Student: The target is mRNA interferase from the Parcubacteria group, possibly one domain of it: MPHIESYPKKGDIAWCTLNPIKGHEQSGLRPCVVISGSIFNQKTGTAVVCPITSKDKKDFYFRIVVETLTVKGFIMADQIRTVDWKERVIRIDGSVSVSALQKVYGTLSVLFDTV

The starting minibinder is: DDDDDERRRRRLKLAIILFLLAMFYDEPNLSEKQRKALAALAKASANDDEKPFTEEDFEFFRALNEAGILSEPFWKIIQSVVKRLKKRR

Computed backbone of the complex, before any changes:
Amino acid sequence: MPHIESYPKKGDIAWCTLNPIKGHEQSGLRPCVVISGSIFNQKTGTAVVCPITSKDKKDFYFRIVVETLTVKGFIMADQIRTVDWKERVIRIDGSVSVSALQKVYGTLSVLFDTV
Amino acid sequence: DDDDDERRRRRLKLAIILFLLAMFYDEPNLSEKQRKALAALAKASANDDEKPFTEEDFEFFRALNEAGILSEPFWKIIQSVVKRLKKRR
Repeated sequence: MPHIESYPKKGDIAWCTLNPIKGHEQSGLRPCVVISGSIFNQKTGTAVVCPITSKDKKDFYFRIVVETLTVKGFIMADQIRTVDWKERVIRIDGSVSVSALQKVYGTLSVLFDTV
Repeated sequence: DDDDDERRRRRLKLAIILFLLAMFYDEPNLSEKQRKALAALAKASANDDEKPFTEEDFEFFRALNEAGILSEPFWKIIQSVVKRLKKRR
């Protein structure tokens, strides 16, 4: 049955089926922000994504608000994943702002320093 | 608890690999063999979310740096990650 027919683009909100990760990670069918660029996505068959949750996290520094016509919640940059987009992306449902993407990149830089 | 630490390390390892792959893939000095190796690492991460960051992963990035392929900001990020992982045992 249909998944997306073309590669996702940076900023897309992609509905992805995510594998469970042991612990408290997001799993199942979730909206995700695509943060990897179109060339990477097309040539590798994969995309780098961050899930979006409706649950408000207490960790202020890792919380990035998103609100579109169809998706409302918080981007969880600390749950960044690679997905096989042909297998896992069911549909594209709009996109996030450039400002939201820039906040994701800033949060990832902070995460690297705290490791 | 050790389980929480281990899950945090896996999450951070995946974030590091994915961040580097997303930023690094278009580096103009990479050979076709090296691009394929990075793509293979991306696919491995897509198939196994629990793959730990290993000394062999670090040696791969170190070899790229010795070949003059990594930019200094990328290499500093990789070194910082390894330093933190070794300290946190």

Tutor: All the structures and binding outcomes we discuss come from a model, and none is a measurement.

Student: The first variant has F19E and I77V. In the binder, F19 on helix 1 rests against target L108 and F112, and I77 on helix 4 also meets F112. What happens?

Tutor: Computed binding goes down sharply, and the model cannot place the binder with confidence. Burying a charged glutamate among hydrophobic side chains is probably costly, though the shorter valine may contribute. We keep the starting design.

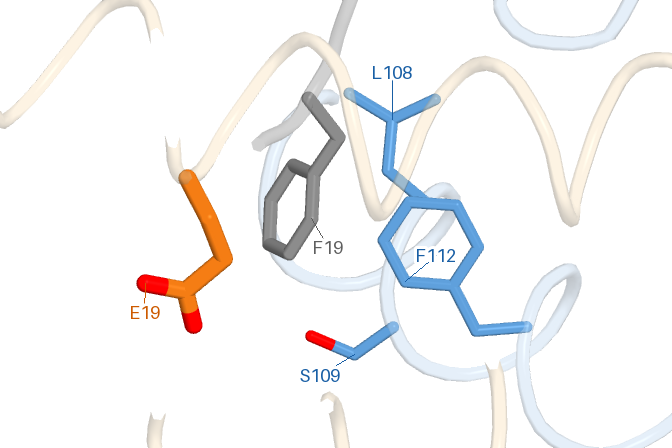
F19E, overlaid on the earlier pose, near target L108, S109 and F112, with the old side chain gray, the new one orange and target residues blue. Only one of the repeated predictions is pictured each time, with dashes for its possible hydrogen bonds; the text counts only contacts that most of the models share.

Student: What about I16L with L18G, both in helix 1? I16 touches target F112, while L18 lies against target V48, I80, R81 and T82.

Tutor: This variant is less likely to bind, by the model, and is dropped. It has no reliable pose, so contacts cannot tell us which mutation matters.

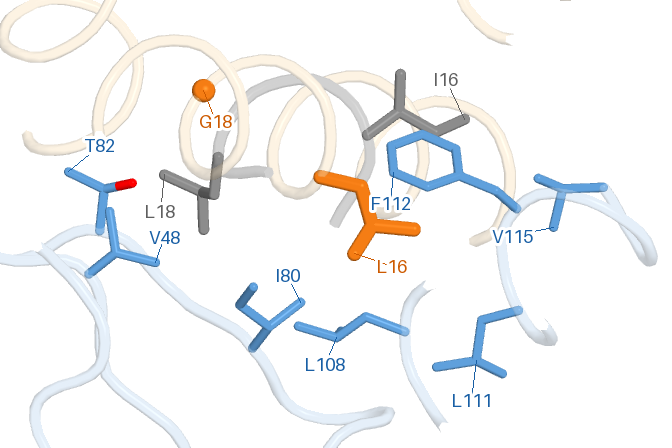
I16L and L18G near target V48, I80, T82 and F112.

Student: Suppose L18G is paired with A15G, which replaces an alanine that only grazes target I80 and F112?

Tutor: The modelled interface improves, making this the best design so far. Both glycines make only faint contact, but binder L12 now reaches target D78, F19 reaches target I80, and A42 reaches target T44. Removing the two side chains may let the binder settle closer.

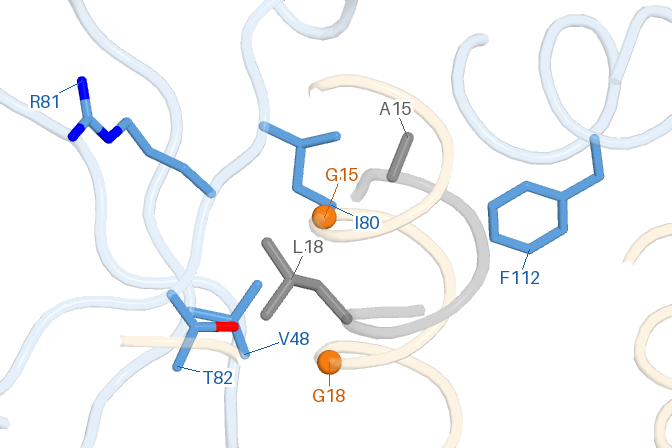
L18G and A15G beside target V48, I80, R81, T82 and F112.

Student: On that background come I16L, P73K and V82E. I16 now touches target F112 and V115, while P73 and V82, in binder helix 4, have no lasting contact.

Tutor: Computed binding goes up substantially, and all three are carried forward. L16 keeps the same partners, K73 forms a salt bridge with target D113, and binder L12 gains target L111. E82 stays out of contact. The new charge pair is a plausible contributor, but the three effects cannot be separated.

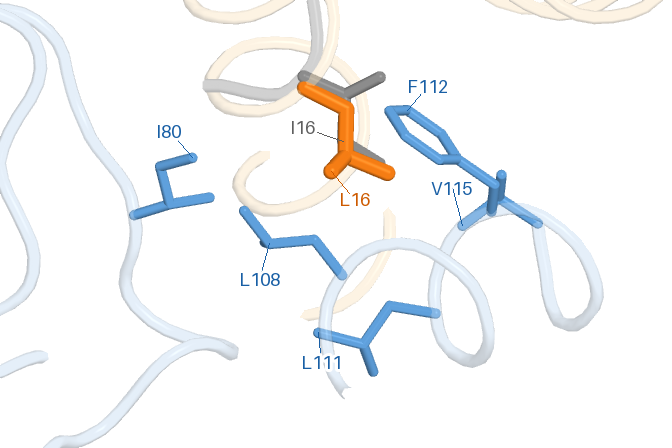
I16L among target I80, L108, L111, F112 and V115.

Student: How do L20I and K43R fare? Binder L20 sits on target F112, and binder K43, in helix 2, brushes target T44 and T46.

Tutor: The modelled interface deteriorates, so neither stays. I20 still meets F112, and R43 lies against T44 and hydrogen bonds to its backbone. The contacts do not explain the decline, and an extra hydrogen bond is evidently no guarantee.

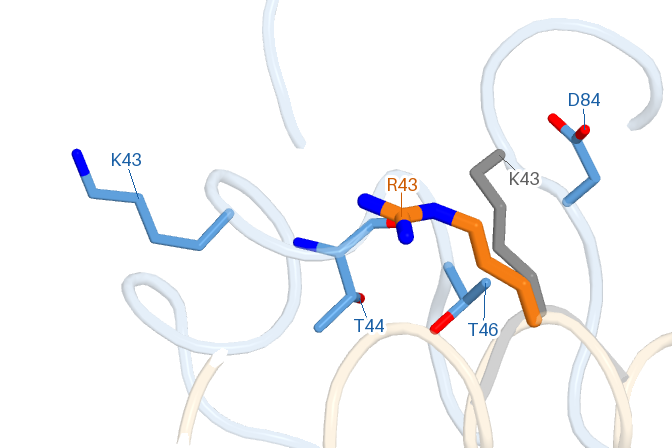
Binder K43R near target K43, T44, T46 and D84.

Student: Take D48G with K73Q. Binder D48, in a loop, hydrogen bonds to target N19, touches I21 and forms a salt bridge with R81. K73 pairs with target D113.

Tutor: The variant is much less likely to bind, by the model. G48 loses its hold on the target, and Q73 offers D113 only a neutral hydrogen bond. Giving up two charge pairs at once probably hurts, so both mutations are discarded.

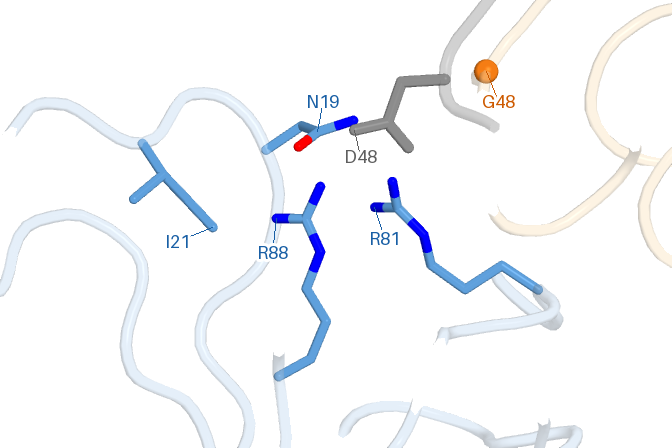
D48G near target N19, I21, R81 and R88.

Student: What of R9L and I17V in helix 1, plus N47K in helix 2? None of the old residues contacts the target steadily.

Tutor: Computed binding falls a long way, and the variant is set aside. The new residues make no steady contact either. Elsewhere, binder L16 trades target V115 for I80, A22 gains target S36, and D48 loses its hydrogen bond to target N19. The effect seems indirect, with no clear culprit.

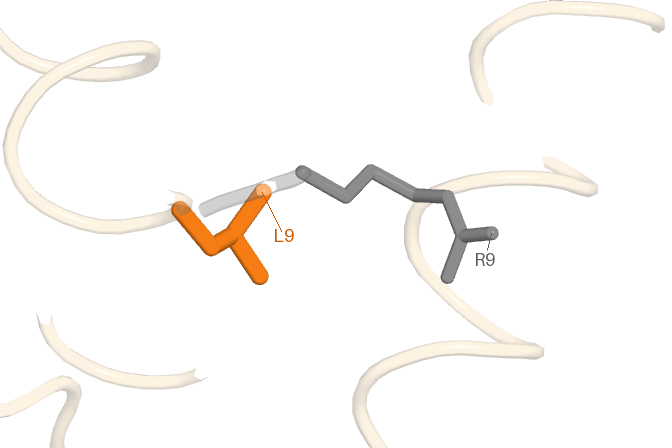
R9L, with no target residue close enough to draw.

Student: Now D48G comes with S45A. D48 has its contacts with target N19, I21 and R81, and S45, in helix 2, leans on target T82.

Tutor: The modelled interface deteriorates badly, so the best design so far stands. A45 retains T82, G48 again loses contact, and binder R11 ends up near the similarly charged target R81. Two poor results with D48G suggest that the loop prefers aspartate to flexible glycine, although D48G never appears alone.

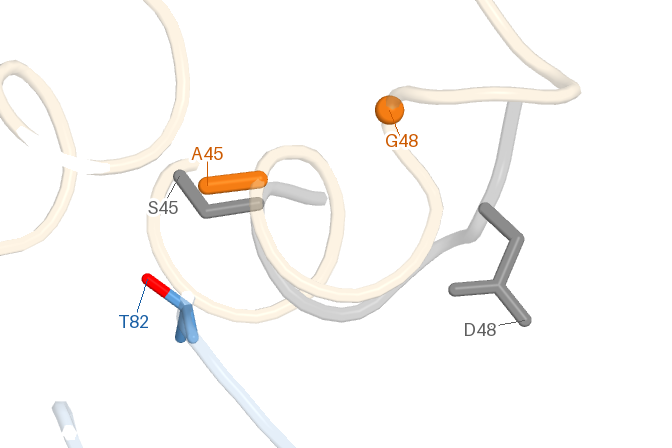
D48G and S45A with target T82, the old binder overlaid on the new pose.

Student: And L16I with A42D? L16 touches target F112 and V115, and A42, in helix 2, sits against target F40 and T44.

Tutor: By the model, this one is far less likely to bind, with no trustworthy pose, and it is dropped. Earlier designs docked with isoleucine at 16, so I suspect the aspartate more: it puts a charge where a small nonpolar group met an aromatic ring.

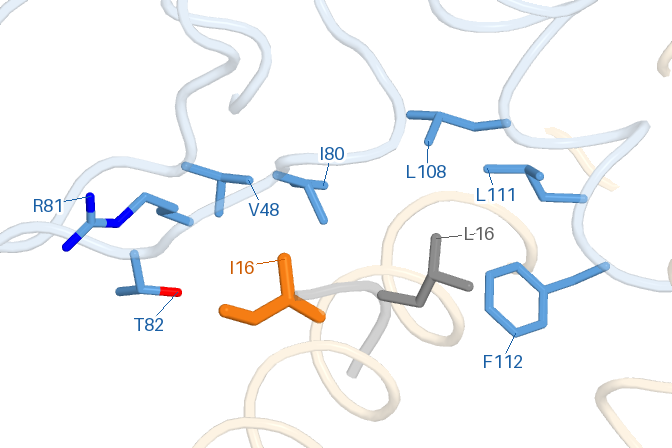
L16I near target I80, L108, L111 and F112.

Student: Consider R8Y, L21Y and K73D. In helix 1, R8 skims target E25 and L21 skims target F40. K73 has its salt bridge to target D113.

Tutor: Computed binding goes down steeply, and none is kept. Y8 hydrogen bonds to target D78, and Y21 still hardly reaches F40. D73 loses D113, as expected of two negative charges. The binder's D48 salt bridge and I77's contact with target V115 also vanish. The charge reversal may well contribute.

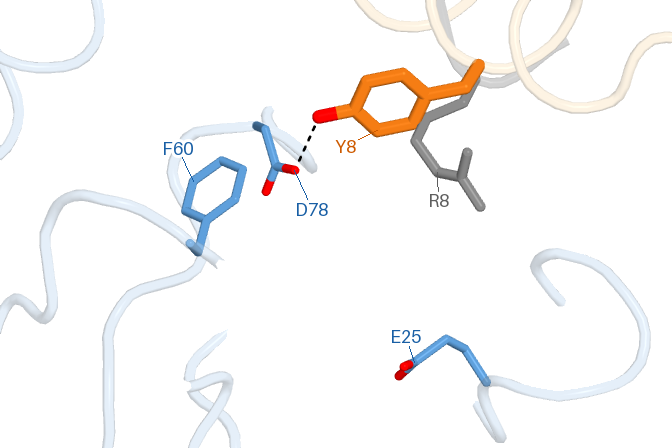
R8Y near target E25, F60 and D78.

Student: What do K13R and L16V do? Both helix 1 residues touch target V115, and L16 also touches F112.

Tutor: They make the design less likely to bind, by the model, and are not retained. R13 keeps V115, but V16 holds only F112. Valine may be too short to span both partners.

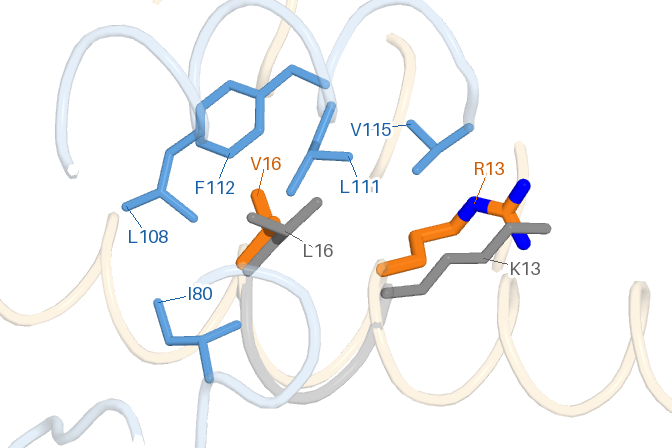
L16V and K13R near target L111, F112 and V115.

Student: How about R8Q and E82R? Binder R8 has only its light contact with target E25, and binder E82 has none that lasts.

Tutor: Computed binding goes down, so we leave both behind. Neither replacement contacts the target steadily. Losing a weak attraction to E25 could matter, but the contacts explain little here.

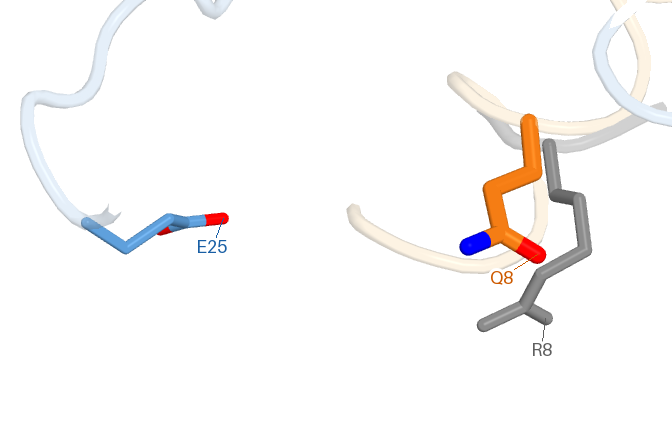
R8Q near target E25.

Student: Another variant combines R8M with A22V. R8 grazes target E25, and A22, also in helix 1, rests on target F40.

Tutor: The modelled interface deteriorates greatly, and the variant is dropped. The binder shifts, with M8 out of contact and V22 meeting target I35, S36, V48 and Y105. Binder L12 loses target D78 and L111, and binder R10 approaches the positive target K22. Valine may be too bulky for the original fit.

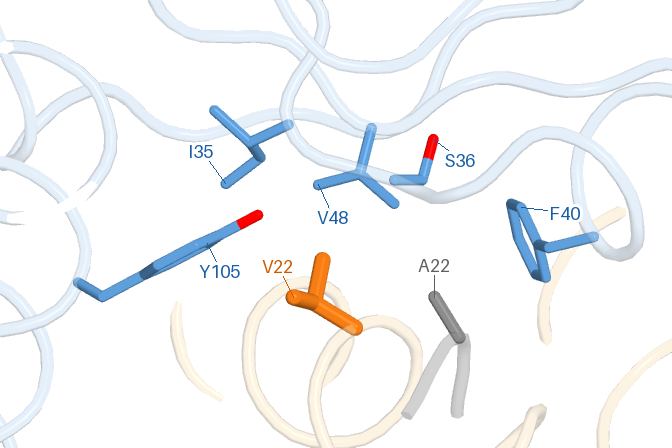
A22V among target I35, S36, F40, V48 and Y105.

Student: What follows from L12R, L16Q and I77L? Binder L12 touches target D78, L111 and V115, while L16 and I77 both touch target F112 and V115.

Tutor: A large fall in computed binding, so these go no further. The pose moves, R12 only skims target D78 and I80, and Q16 and L77 keep just F112. Binder K43 gains a salt bridge to target D84, but all three mutated positions lose V115, as does binder K13. Polar side chains probably suit this hydrophobic patch poorly.

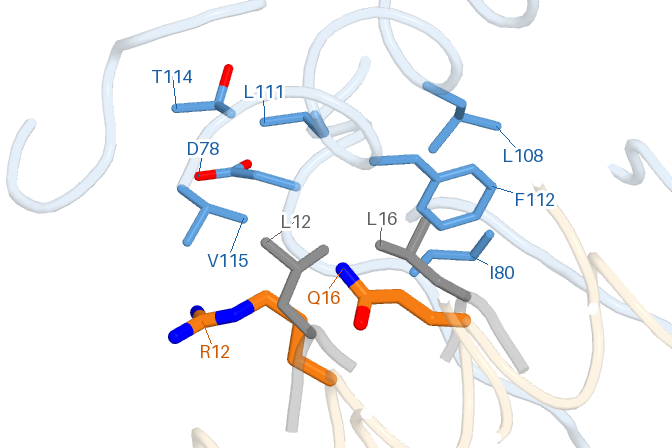
L12R and L16Q near target D78, I80, L111, F112 and V115.

Student: Then L21W and A46H? L21 is at the edge of target F40, and A46, in helix 2, sits against target T82 and V83.

Tutor: The model rates this much less likely to bind, and it is discarded. W21 covers target F40 and T44, but binder A42 loses those same partners. H46 keeps only T82, and the binder's D48 salt bridge breaks. The larger rings may prop helix 2 away from the target.

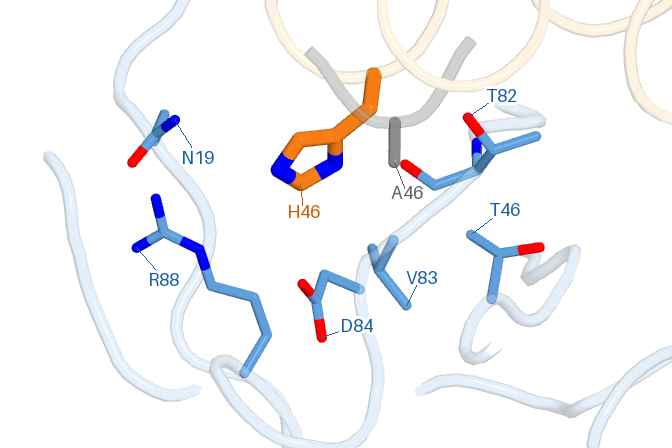
A46H near target T46, T82, V83 and D84.

Student: What about R7W and K13F in helix 1? R7 lies against target K22, and K13 against target V115.

Tutor: Computed binding goes down markedly, and neither is adopted. W7 spreads over target I21, K22, H24 and E25, F13 keeps V115, and binder L16 gains target L111. These added contacts leave the decline unexplained.

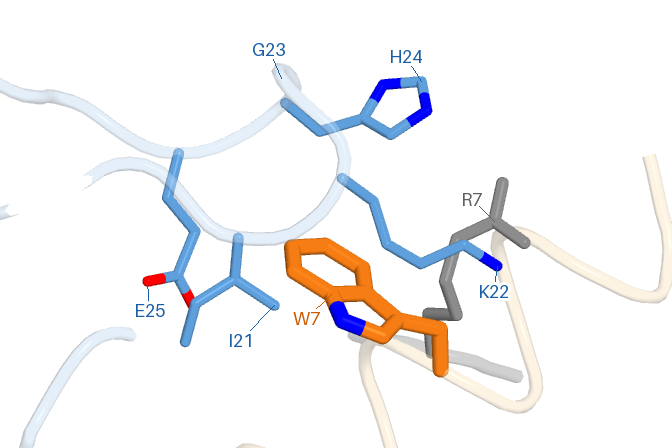
R7W beside target I21, K22, G23, H24 and E25.

Student: Next are N47K in helix 2 and F74Q in helix 4. Neither old residue has a steady target contact.

Tutor: The modelled interface improves, giving a new best design so far. Q74 rests on target F112, while K47 remains out of contact. Binder L16 gains target L111, A46 gains target T46, and K73 lies against target D113. Closer packing may be the reason. D48 loses its hydrogen bond and salt bridge, so those are not indispensable in the model.

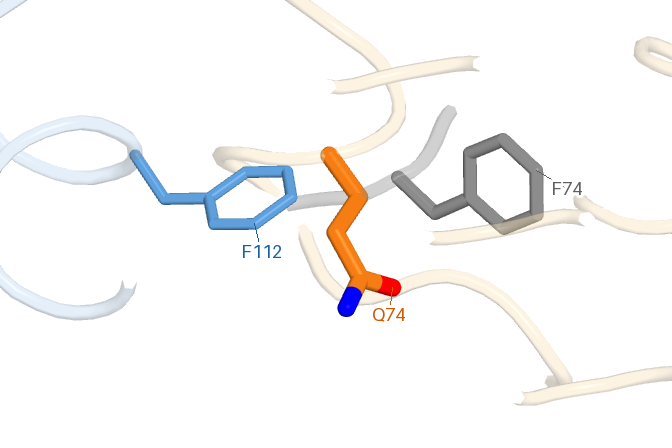
F74Q beside target F112.

Student: From there, what do L12A and Y25F do in helix 1? L12 touches target D78, L111 and V115, and Y25 lies across target I39, F40, K43 and T44.

Tutor: Computed binding goes down, and both are dropped. F25 keeps all the tyrosine's partners, whereas A12 only brushes target D78 and I80. Losing leucine's hydrophobic reach is the likelier cause, though the missing hydroxyl could matter too.

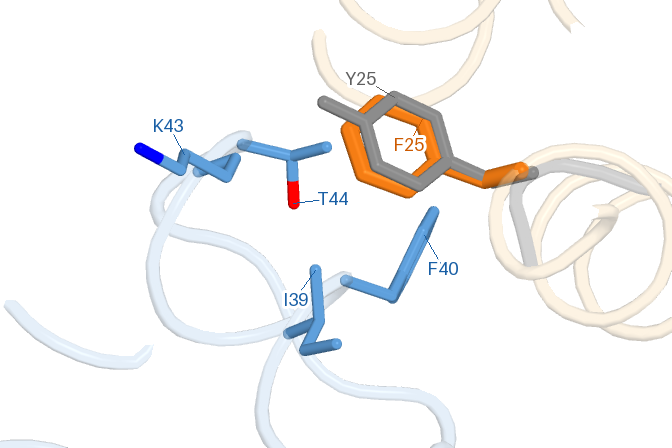
Y25F against target I39, F40, K43 and T44.

Student: Which design is best overall?

Tutor: The one carrying A15G, I16L, L18G, N47K, P73K, F74Q and V82E. It has a confidently modelled interface and is far more likely to bind than the start, by the model. Its sequence is: DDDDDERRRRRLKLGLIGFLLAMFYDEPNLSEKQRKALAALAKASAKDDEKPFTEEDFEFFRALNEAGILSEKQWKIIQSVEKRLKKRR

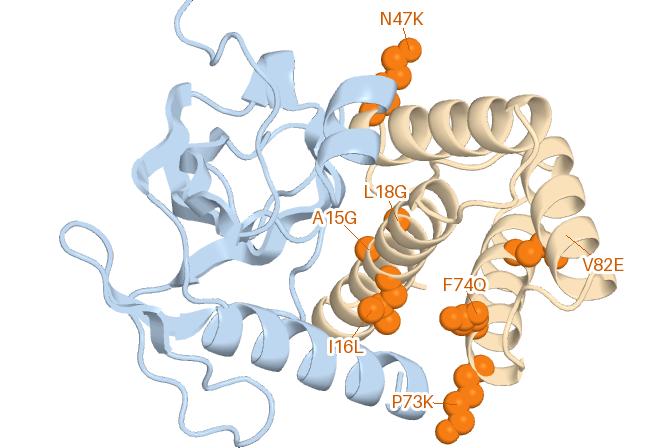
The final complex, with the target pale blue, the binder pale orange and side chains that differ from the start as orange spheres.

Student: So what does this target want from a binder?

Tutor: The predictions favor hydrophobic cover over target L108, L111, F112 and V115, supplied by binder leucines at 12, 16 and 20, isoleucine at 77 and phenylalanine at 19, which also reaches target I35, V48, I80 and Y105. Around target F40 and T44, they favor an aromatic ring at binder position 25 and small alanines at 22 and 42. Small residues also suit the surface around target I80 and T82: glycines together at binder 15 and 18, and alanine at 46. At the edges, they favor lysine at 73 near target D113, glutamine at 74 beside target F112, and aspartate over glycine at 48.

Mutations came in groups, so each preference is an inference. The predictions argue against charged or shorter side chains on the hydrophobic patch, bulk where the binder's alanines fit closely, and a negative charge facing target D113.